User: What is the target, and where does the binder sit on it?

Reply: The target is the regulatory protein RecX from Saccharospirillum. Its modelled site is mostly helical, combining a hydrophobic patch near the N-terminus with a broad surface rich in arginine and lysine.

User: The binder is an 84-residue minibinder, and these are the sequences.

Target: MADTPWNSALNLLARREHSRVELARKLEQRFPDQPEAITEALDRLMEQGLQDDQRFAEAFFRSQLERNRGPIRIRHEARQKGIAEAMESQLAESDVDWYKLALDVATRKLGRDDPSQPKVQARLARFLAYRGFDGECVRNVLSQLRETPSSDDFEFVD

Starting design: QEEEEEEDEEELEDEEEDRKRRKKDDDDDDDEETKKLRKELMKIVKKLQSAGGDSGALTSATQALLDIRARLRRHEERKRRRRQ

This is the structural model for those sequences.
């Protein structure tokens, strides 16, 4: 029944992977007066392989892709979780087509709106940027959407 | 003014979708395989919490925990693919 950093960390890790930084933050919130016990627990968890930043980075990358996030946001959040280097390895090894991902998401966001309107383009650009796609990717997606015919495009070619 | 309001709505919409997705994952009904694996997982967690300094017991229980977590993850991925 002891409520210790070690016992709390084991419960957290049982549910999912955590980075060392994320786990430390949660333990500090729960045990604010036990910094030495927290450090000891984290070191022991890493030594046992119960906590592993590389395993966390793999799981986090998959989760971000399922949320249709772009690489800028993925890198930003990886830095916040203390796994920037591990995430660069994931990104370098991945074969994700970021353009295709951004295009799919933007197409759904576009809906029935006219992609040639400057207001619609500005909205889509901000939407894609917030999700973490870089400027070149955004520009290419918006250019493609303007050039893709729809059933209503007959009237555009006058 | 309208453009600023639309920017706020886009950011709020994305953040709200993330919250709903997180809540849905937490509230999903567990099937029987998931319940079985979670029970096994909790038994291992309790062994780890009570093991003290016995390095051999910690190593064995650690490997069992990682194996069960991997099985849960693969099972959940199969469920998501079927729901597509």
């Amino acid at each position: 029944m002891a409520d210790t950093p070690w016992n709390s960390a084991l419960n957290l890790l049982a549910r999912r992977e955590h980075s060392r930084v994320e786990l430390a933050r949660k333990l500090e919130q729960r045990f604010p007066d036990q910094p030495e016990a927290i450090t000891e627990a984290l070191d022991r968890l890493m030594e046992q392989g119960l906590q592993d930043d590389q395993r966390f980075a793999e799981a986090f990358f998959r989760s971000q892709l399922e949320r249709n996030r772009g690489p800028i946001r993925i890198r930003h959040e990886a830095r916040q979780k203390g796994i920037a280097e591990a995430m660069e390895s994931q990104l370098a090894e991945s074969d994700v087509d970021w353009y295709k991902l951004a295009l799919d998401v933007a197409t759904r966001k576009l809906g029935r709106d006219d992609p040639s309107q400057p207001k619609v383009q500005a909205r889509l650009a901000r939407f894609l940027a917030y999700r973490g796609f870089d400027g070149e990717c955004v520009r290419n997606v918006l250019s493609q959407l303007r050039e893709t015919p729809s059933s209503d495009d007959f009237e555009f070619v006058d | 003014q309208e453009e600023e309001e639309e920017e706020d709505e886009e950011e709020l919409e994305d953040e709200e979708e993330d919250r709903k997705r997180r809540k849905k994952d937490d509230d999903d009904d567990d099937d029987e395989e998931t319940k079985k694996l979670r029970k096994e997982l909790m038994k291992i967690v309790k062994k780890l919490q009570s093991a003290g300094g016995d390095s051999g017991a910690l190593t064995s229980a650690t490997q069992a925990l990682l194996d069960i977590r991997a099985r849960l993850r693969r099972h959940e991925e199969r469920k998501r693919r079927r729901r597509q």

How is each mutant judged?

Reply: Each is built on the incumbent, the best design so far, and compared with it. All structures and outcomes here are computed predictions, with no experiment to confirm them.

User: Is the binder's E10D mutant better, worse or the same as the starting design?

Reply: Predicted to be about the same. Binder Glu10, in helix 1, forms a salt bridge with target Lys109, and the shorter aspartate still reaches it. The starting design remains the incumbent.

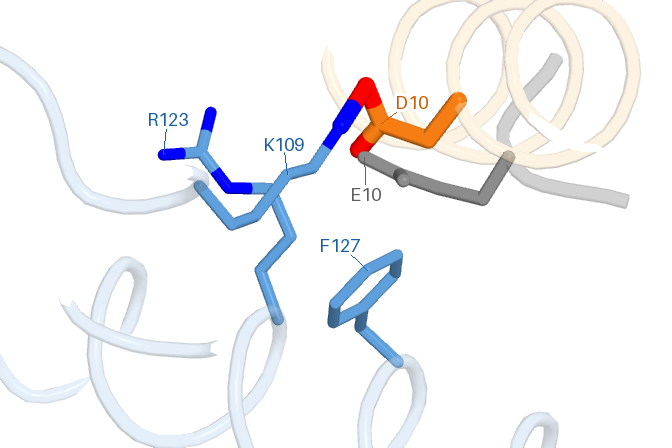
E10D is shown with target Lys109, Arg123 and Phe127, the old side chain in gray, the new in orange and the target's residues in blue. Throughout, dashed lines are the polar contacts of just the one model drawn; the text follows the consensus of the predictions, so the two can differ.

User: Would E17R tighten or loosen the grip on the target?

Reply: Neither, by prediction. Binder Glu17 in helix 1 pairs with target Arg131, while arginine finds no lasting partner. Binder Glu13, Asp14 and Arg69 also lose contact with target Lys109, Arg73 and Ala14, respectively. The remaining contacts may be enough to absorb these losses. The incumbent stays.

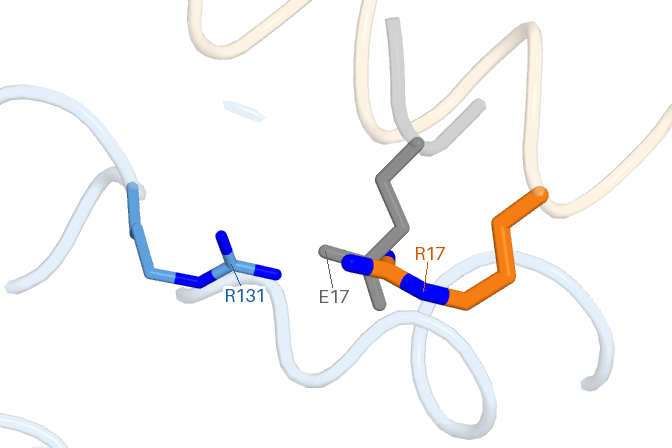
E17R is shown with target Arg131.

User: What's the likely effect of E3K?

Reply: Likely no real change in predicted binding. Binder Glu3, early in helix 1, only grazes target Arg126, and lysine makes no stable contact, so there seems little to lose. Glu3 is kept.

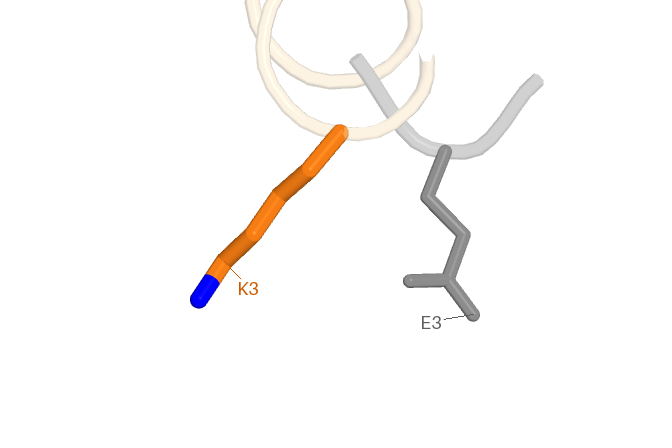
E3K is shown with the old binder laid onto the new pose and no target residue close enough to draw.

User: If we introduce E11N, should we expect the binder to improve?

Reply: No, expect no meaningful change. Binder Glu11 in helix 1 rests against target Tyr130, and asparagine does too, suggesting that this contact needs no charge. Binder Arg69 slips off target Ala14, and the replacement is not adopted.

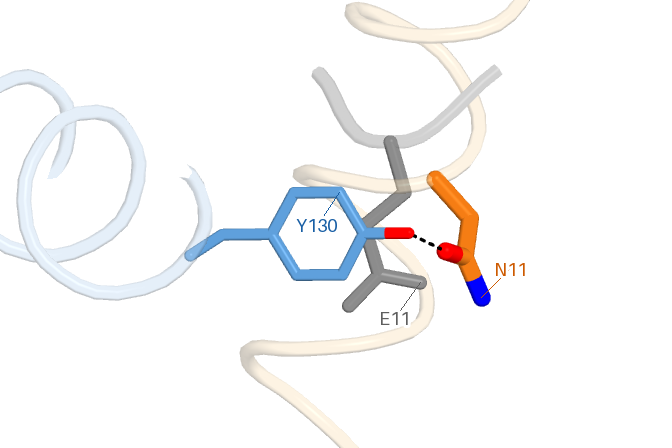
E11N is shown with target Tyr130.

User: Assess whether the E7L mutant is likely to gain or lose affinity.

Reply: Likely neither; predicted affinity holds. Binder Glu7 in helix 1 lies against target Arg126, but leucine settles on nothing. Elsewhere, binder Leu65 gains contact with target Leu50, while binder Glu17 loses its salt bridge to target Arg131. The incumbent is unchanged.

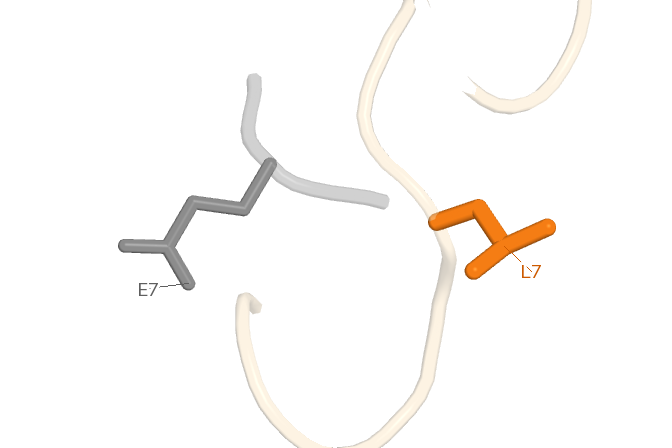
E7L is shown with the old binder overlaid on the new pose.

User: Quick sanity check on E7K: gain, loss or wash?

Reply: A predicted wash. Lysine also gives up binder Glu7's contact with target Arg126. Since both a hydrophobic and a positive side chain are tolerated, that contact probably contributes little. Glu7 stays.

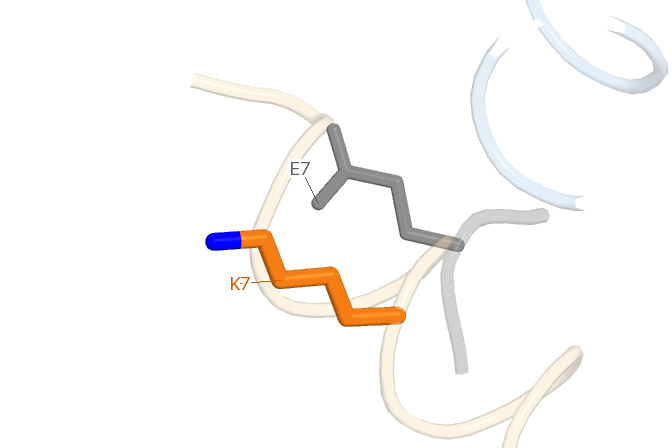
E7K is shown with the old binder superimposed on the new pose.

User: Is R69D better, worse or the same as the incumbent?

Reply: Predicted to be far worse. Binder Arg69 in helix 3 hydrogen-bonds to the backbone of target Leu13, touches target Ala14 and forms a salt bridge with target Glu17, despite lying near target Arg55. Aspartate is short, cannot donate that hydrogen bond and may repel target Glu17. The mutant has no reliable modelled placement, so this explanation rests on the old contacts. Arginine is retained.

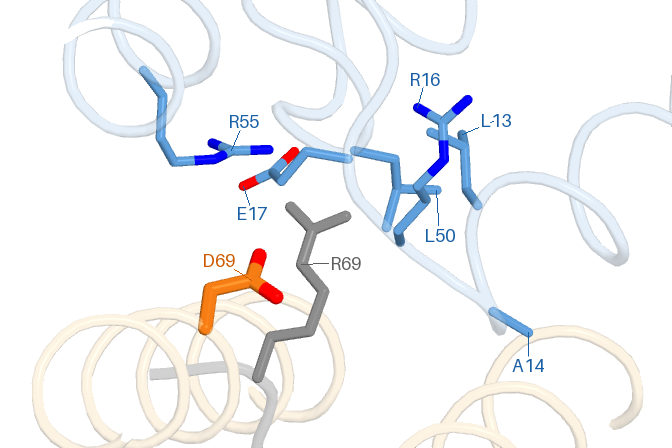
R69D is shown with target Leu13, Ala14, Arg16, Glu17, Leu50 and Arg55.

User: Would G53D tighten or loosen the grip?

Reply: Tighten it, according to the prediction. Binder Gly53, in the loop between helices 2 and 3, has no consistent target contact. Aspartate adds a carboxylate that forms a salt bridge with target Arg44, a plausible source of the gain, although binder Arg69 loses touch with target Ala14. The G53D mutant becomes the incumbent.

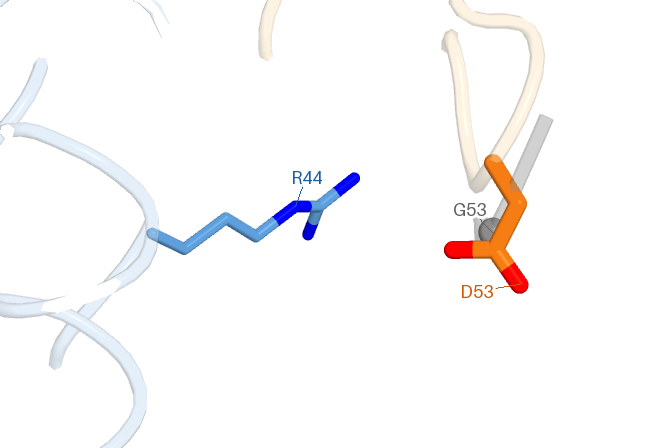
G53D is shown with target Arg44.

User: What's the likely effect of L58H?

Reply: Likely a large loss in predicted binding. Binder Leu58 in helix 3 sits against target Gln48. Histidine hydrogen-bonds to that residue and contacts target Trp6, but the backbone of binder Gly52 loses a hydrogen bond to target Arg44. The rigid, polar ring may suit this spot poorly and disturb the neighbouring loop, so new contacts need not mean a better design. Leu58 stays.

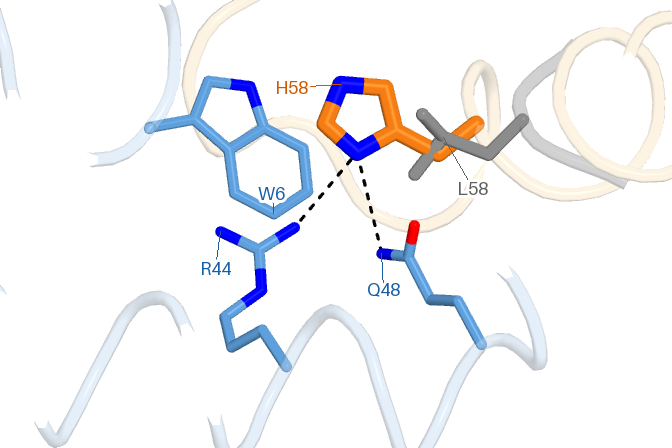
L58H is shown with target Trp6, Arg44 and Gln48.

User: If we introduce D14E, should we expect an improvement?

Reply: No, expect much the same result. Binder Asp14 in helix 1 forms salt bridges with target Arg69, Arg73 and Arg131 and leans on target Tyr130. Glutamate preserves all of this and adds a hydrogen bond to the tyrosine. Either acid appears to satisfy this arginine cluster, and the incumbent stands.

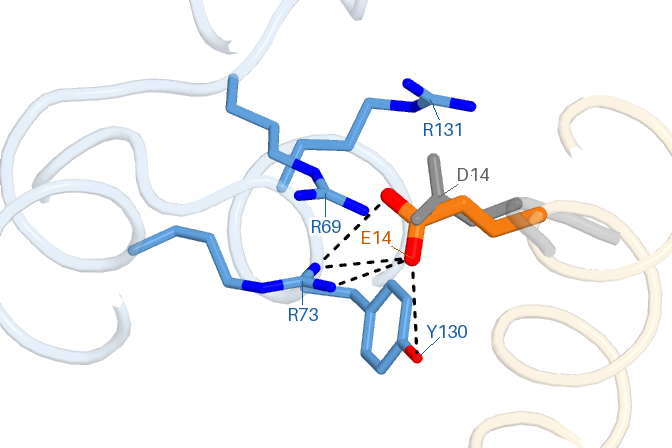
D14E is shown with target Arg69, Arg73, Tyr130 and Arg131.

User: Assess whether R69E is likely to gain or lose affinity.

Reply: It is predicted to lose a great deal. In the incumbent, binder Arg69 hydrogen-bonds to the backbones of target Leu13 and Arg16 and pairs with target Glu17. With glutamate, the binder cannot be placed with confidence. Both acids fare badly despite their different lengths, which suggests that the trouble is the reversed charge or the missing arginine contacts. The replacement is dropped.

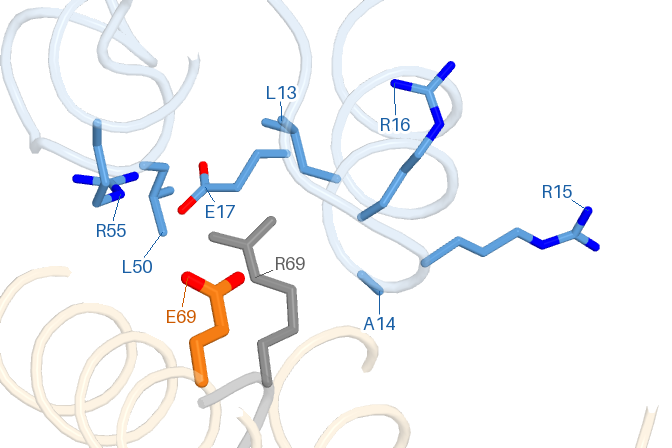
R69E is shown with target Leu13, Ala14, Arg15, Arg16, Glu17, Leu50 and Arg55.

User: Quick check on E17Q: gain, loss or wash?

Reply: A wash, as modelled. Neutral glutamine gives up binder Glu17's salt bridge with target Arg131 and finds no substitute, echoing E17R. Binder Glu6 also comes off target Arg126, and binder Asp53 loses its bridge to target Arg44, so that bridge may not fully explain the G53D gain. The incumbent holds.

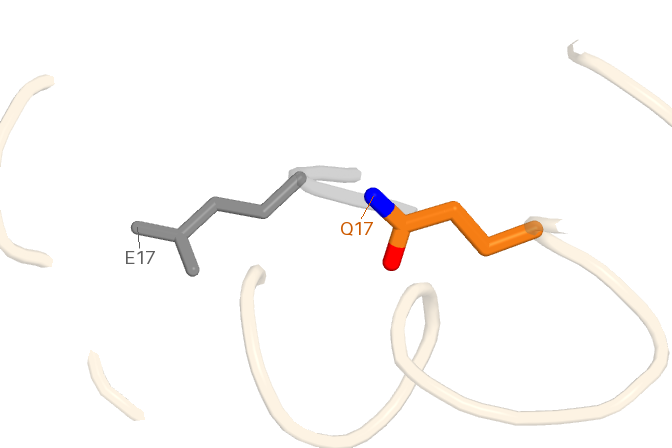
E17Q is shown with the old binder laid onto the new pose.

User: Is L65F better, worse or the same for binding?

Reply: Predicted to be better. Binder Leu65 in helix 3 only brushes target Ala14, whereas phenylalanine nestles against target Leu13, Ala14 and Leu50. The larger ring probably covers hydrophobic surface that leucine leaves open.

Other contacts shift too. Binder Glu3 and Glu7 meet target Arg126, and the backbone of binder Leu48 hydrogen-bonds to target Trp6. Binder Leu66 leaves target Arg55, while binder Arg69 loses its hydrogen bond to target Arg16 and its packing against target Glu17. L65F joins G53D in the new incumbent.

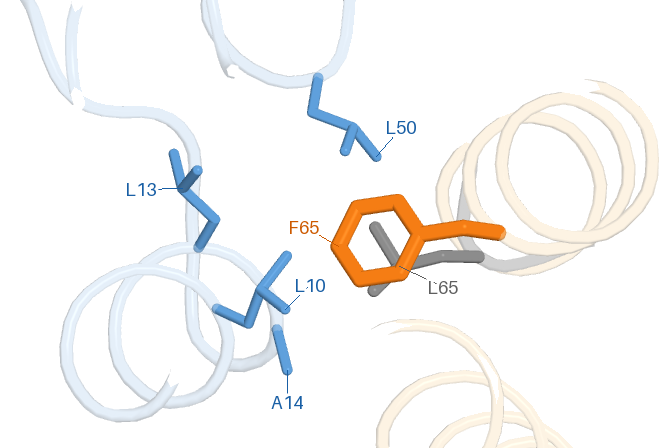
L65F is shown with target Leu10, Leu13, Ala14 and Leu50.

User: Would D18E tighten or loosen the grip?

Reply: Neither is expected. Binder Asp18 in helix 1 already pairs with target Arg67 and Arg69. Glutamate keeps both bridges and lies along target Arg67, while binder Glu3 and Glu7 part from target Arg126. Extra length seems to offer little once the charges are matched, so Asp18 remains.

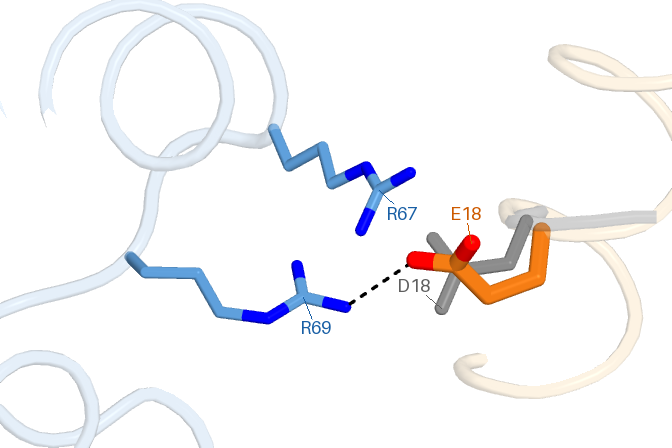
D18E is shown with target Arg67 and Arg69.

User: What's the likely effect of E10D on the present incumbent?

Reply: Likely no real change in computed binding. Binder Glu10 now touches target Phe127 as well as bridging to target Lys109. Aspartate keeps only the salt bridge, which suggests that the contact with the ring is dispensable. Glu10 is kept.

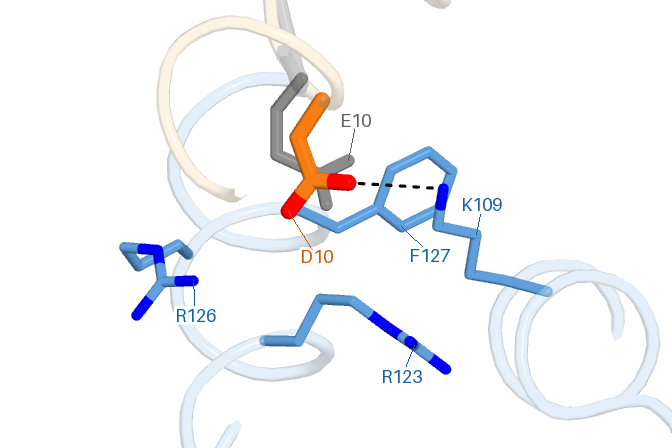
E10D is shown with target Lys109, Arg123, Arg126 and Phe127.

User: If we introduce A51M, should we expect the binder to improve?

Reply: No, expect a decline. Neither binder Ala51, in helix 2, nor the methionine makes a persistent target contact. Over in helix 1, binder Glu2 loses its salt bridge to target Lys119 and binder Glu3 leaves target Arg126, but these changes do not clearly explain the result. Ala51 stays.

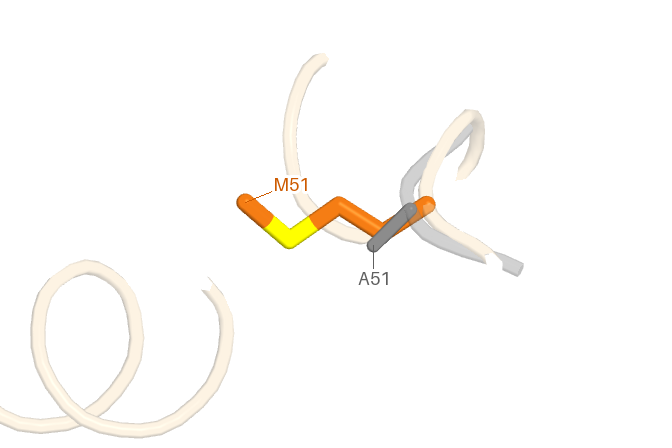
A51M is shown with no target residue near enough to draw.

User: Assess whether R73Q is likely to gain or lose affinity.

Reply: Likely neither; affinity is predicted to hold. Binder Arg73 in helix 3 sits near the like charge of target Arg62, which glutamine merely skims. Meanwhile, binder Arg69 trades its contact with target Ala14 for packing and a salt bridge with target Glu17, coming close to target Arg55. Any relief from repulsion seems small or offset, and the incumbent stays.

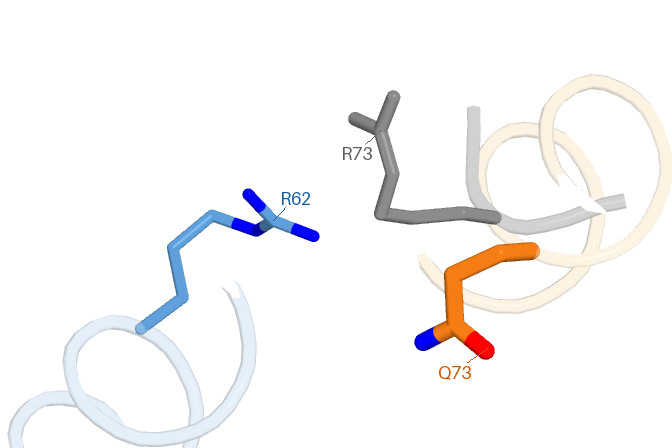
R73Q is shown with target Arg62.

User: Which design is best overall?

Reply: The one carrying G53D and L65F. It is predicted to bind far better than the starting design, and its interface is modelled with confidence.

Final design: QEEEEEEDEEELEDEEEDRKRRKKDDDDDDDEETKKLRKELMKIVKKLQSAGDDSGALTSATQAFLDIRARLRRHEERKRRRRQ

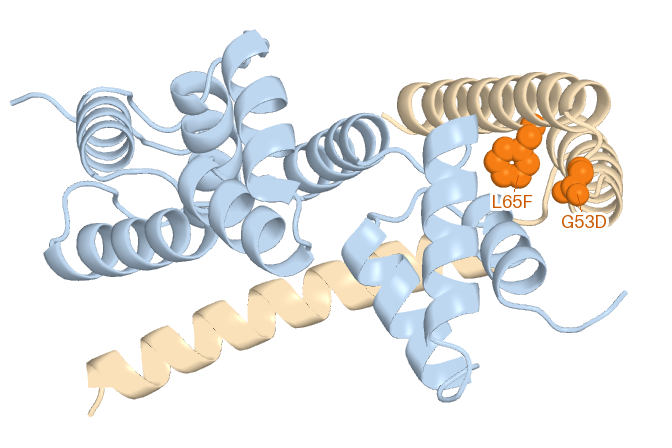
The whole final complex is shown with the target in pale blue, the binder in pale orange and the side chains that differ from the start as orange spheres.

User: What does this target want from a binder?

Reply: The predictions favor good coverage of the hydrophobic patch formed by target Leu10, Leu13, Ala14 and Leu50. Binder Leu41, Leu48 and Thr62 lie there, and at binder position 65 an aromatic ring does better than leucine. Alongside, binder Gln49 hydrogen-bonds to target Asn7 and Asn11. The predictions also favor leucine at binder position 58, arginine at 69 and aspartate at 53, although the salt bridges of those last two do not persist in the final model.

Acidic helix 1 complements the target's basic surface, with either acid serving at binder positions 10, 14 and 18. The replacements tried at binder positions 3, 7, 11, 17 and 73 make little difference. What the predictions argue against is an acid at binder position 69, histidine at 58 and, less severely, methionine in place of the small alanine at 51.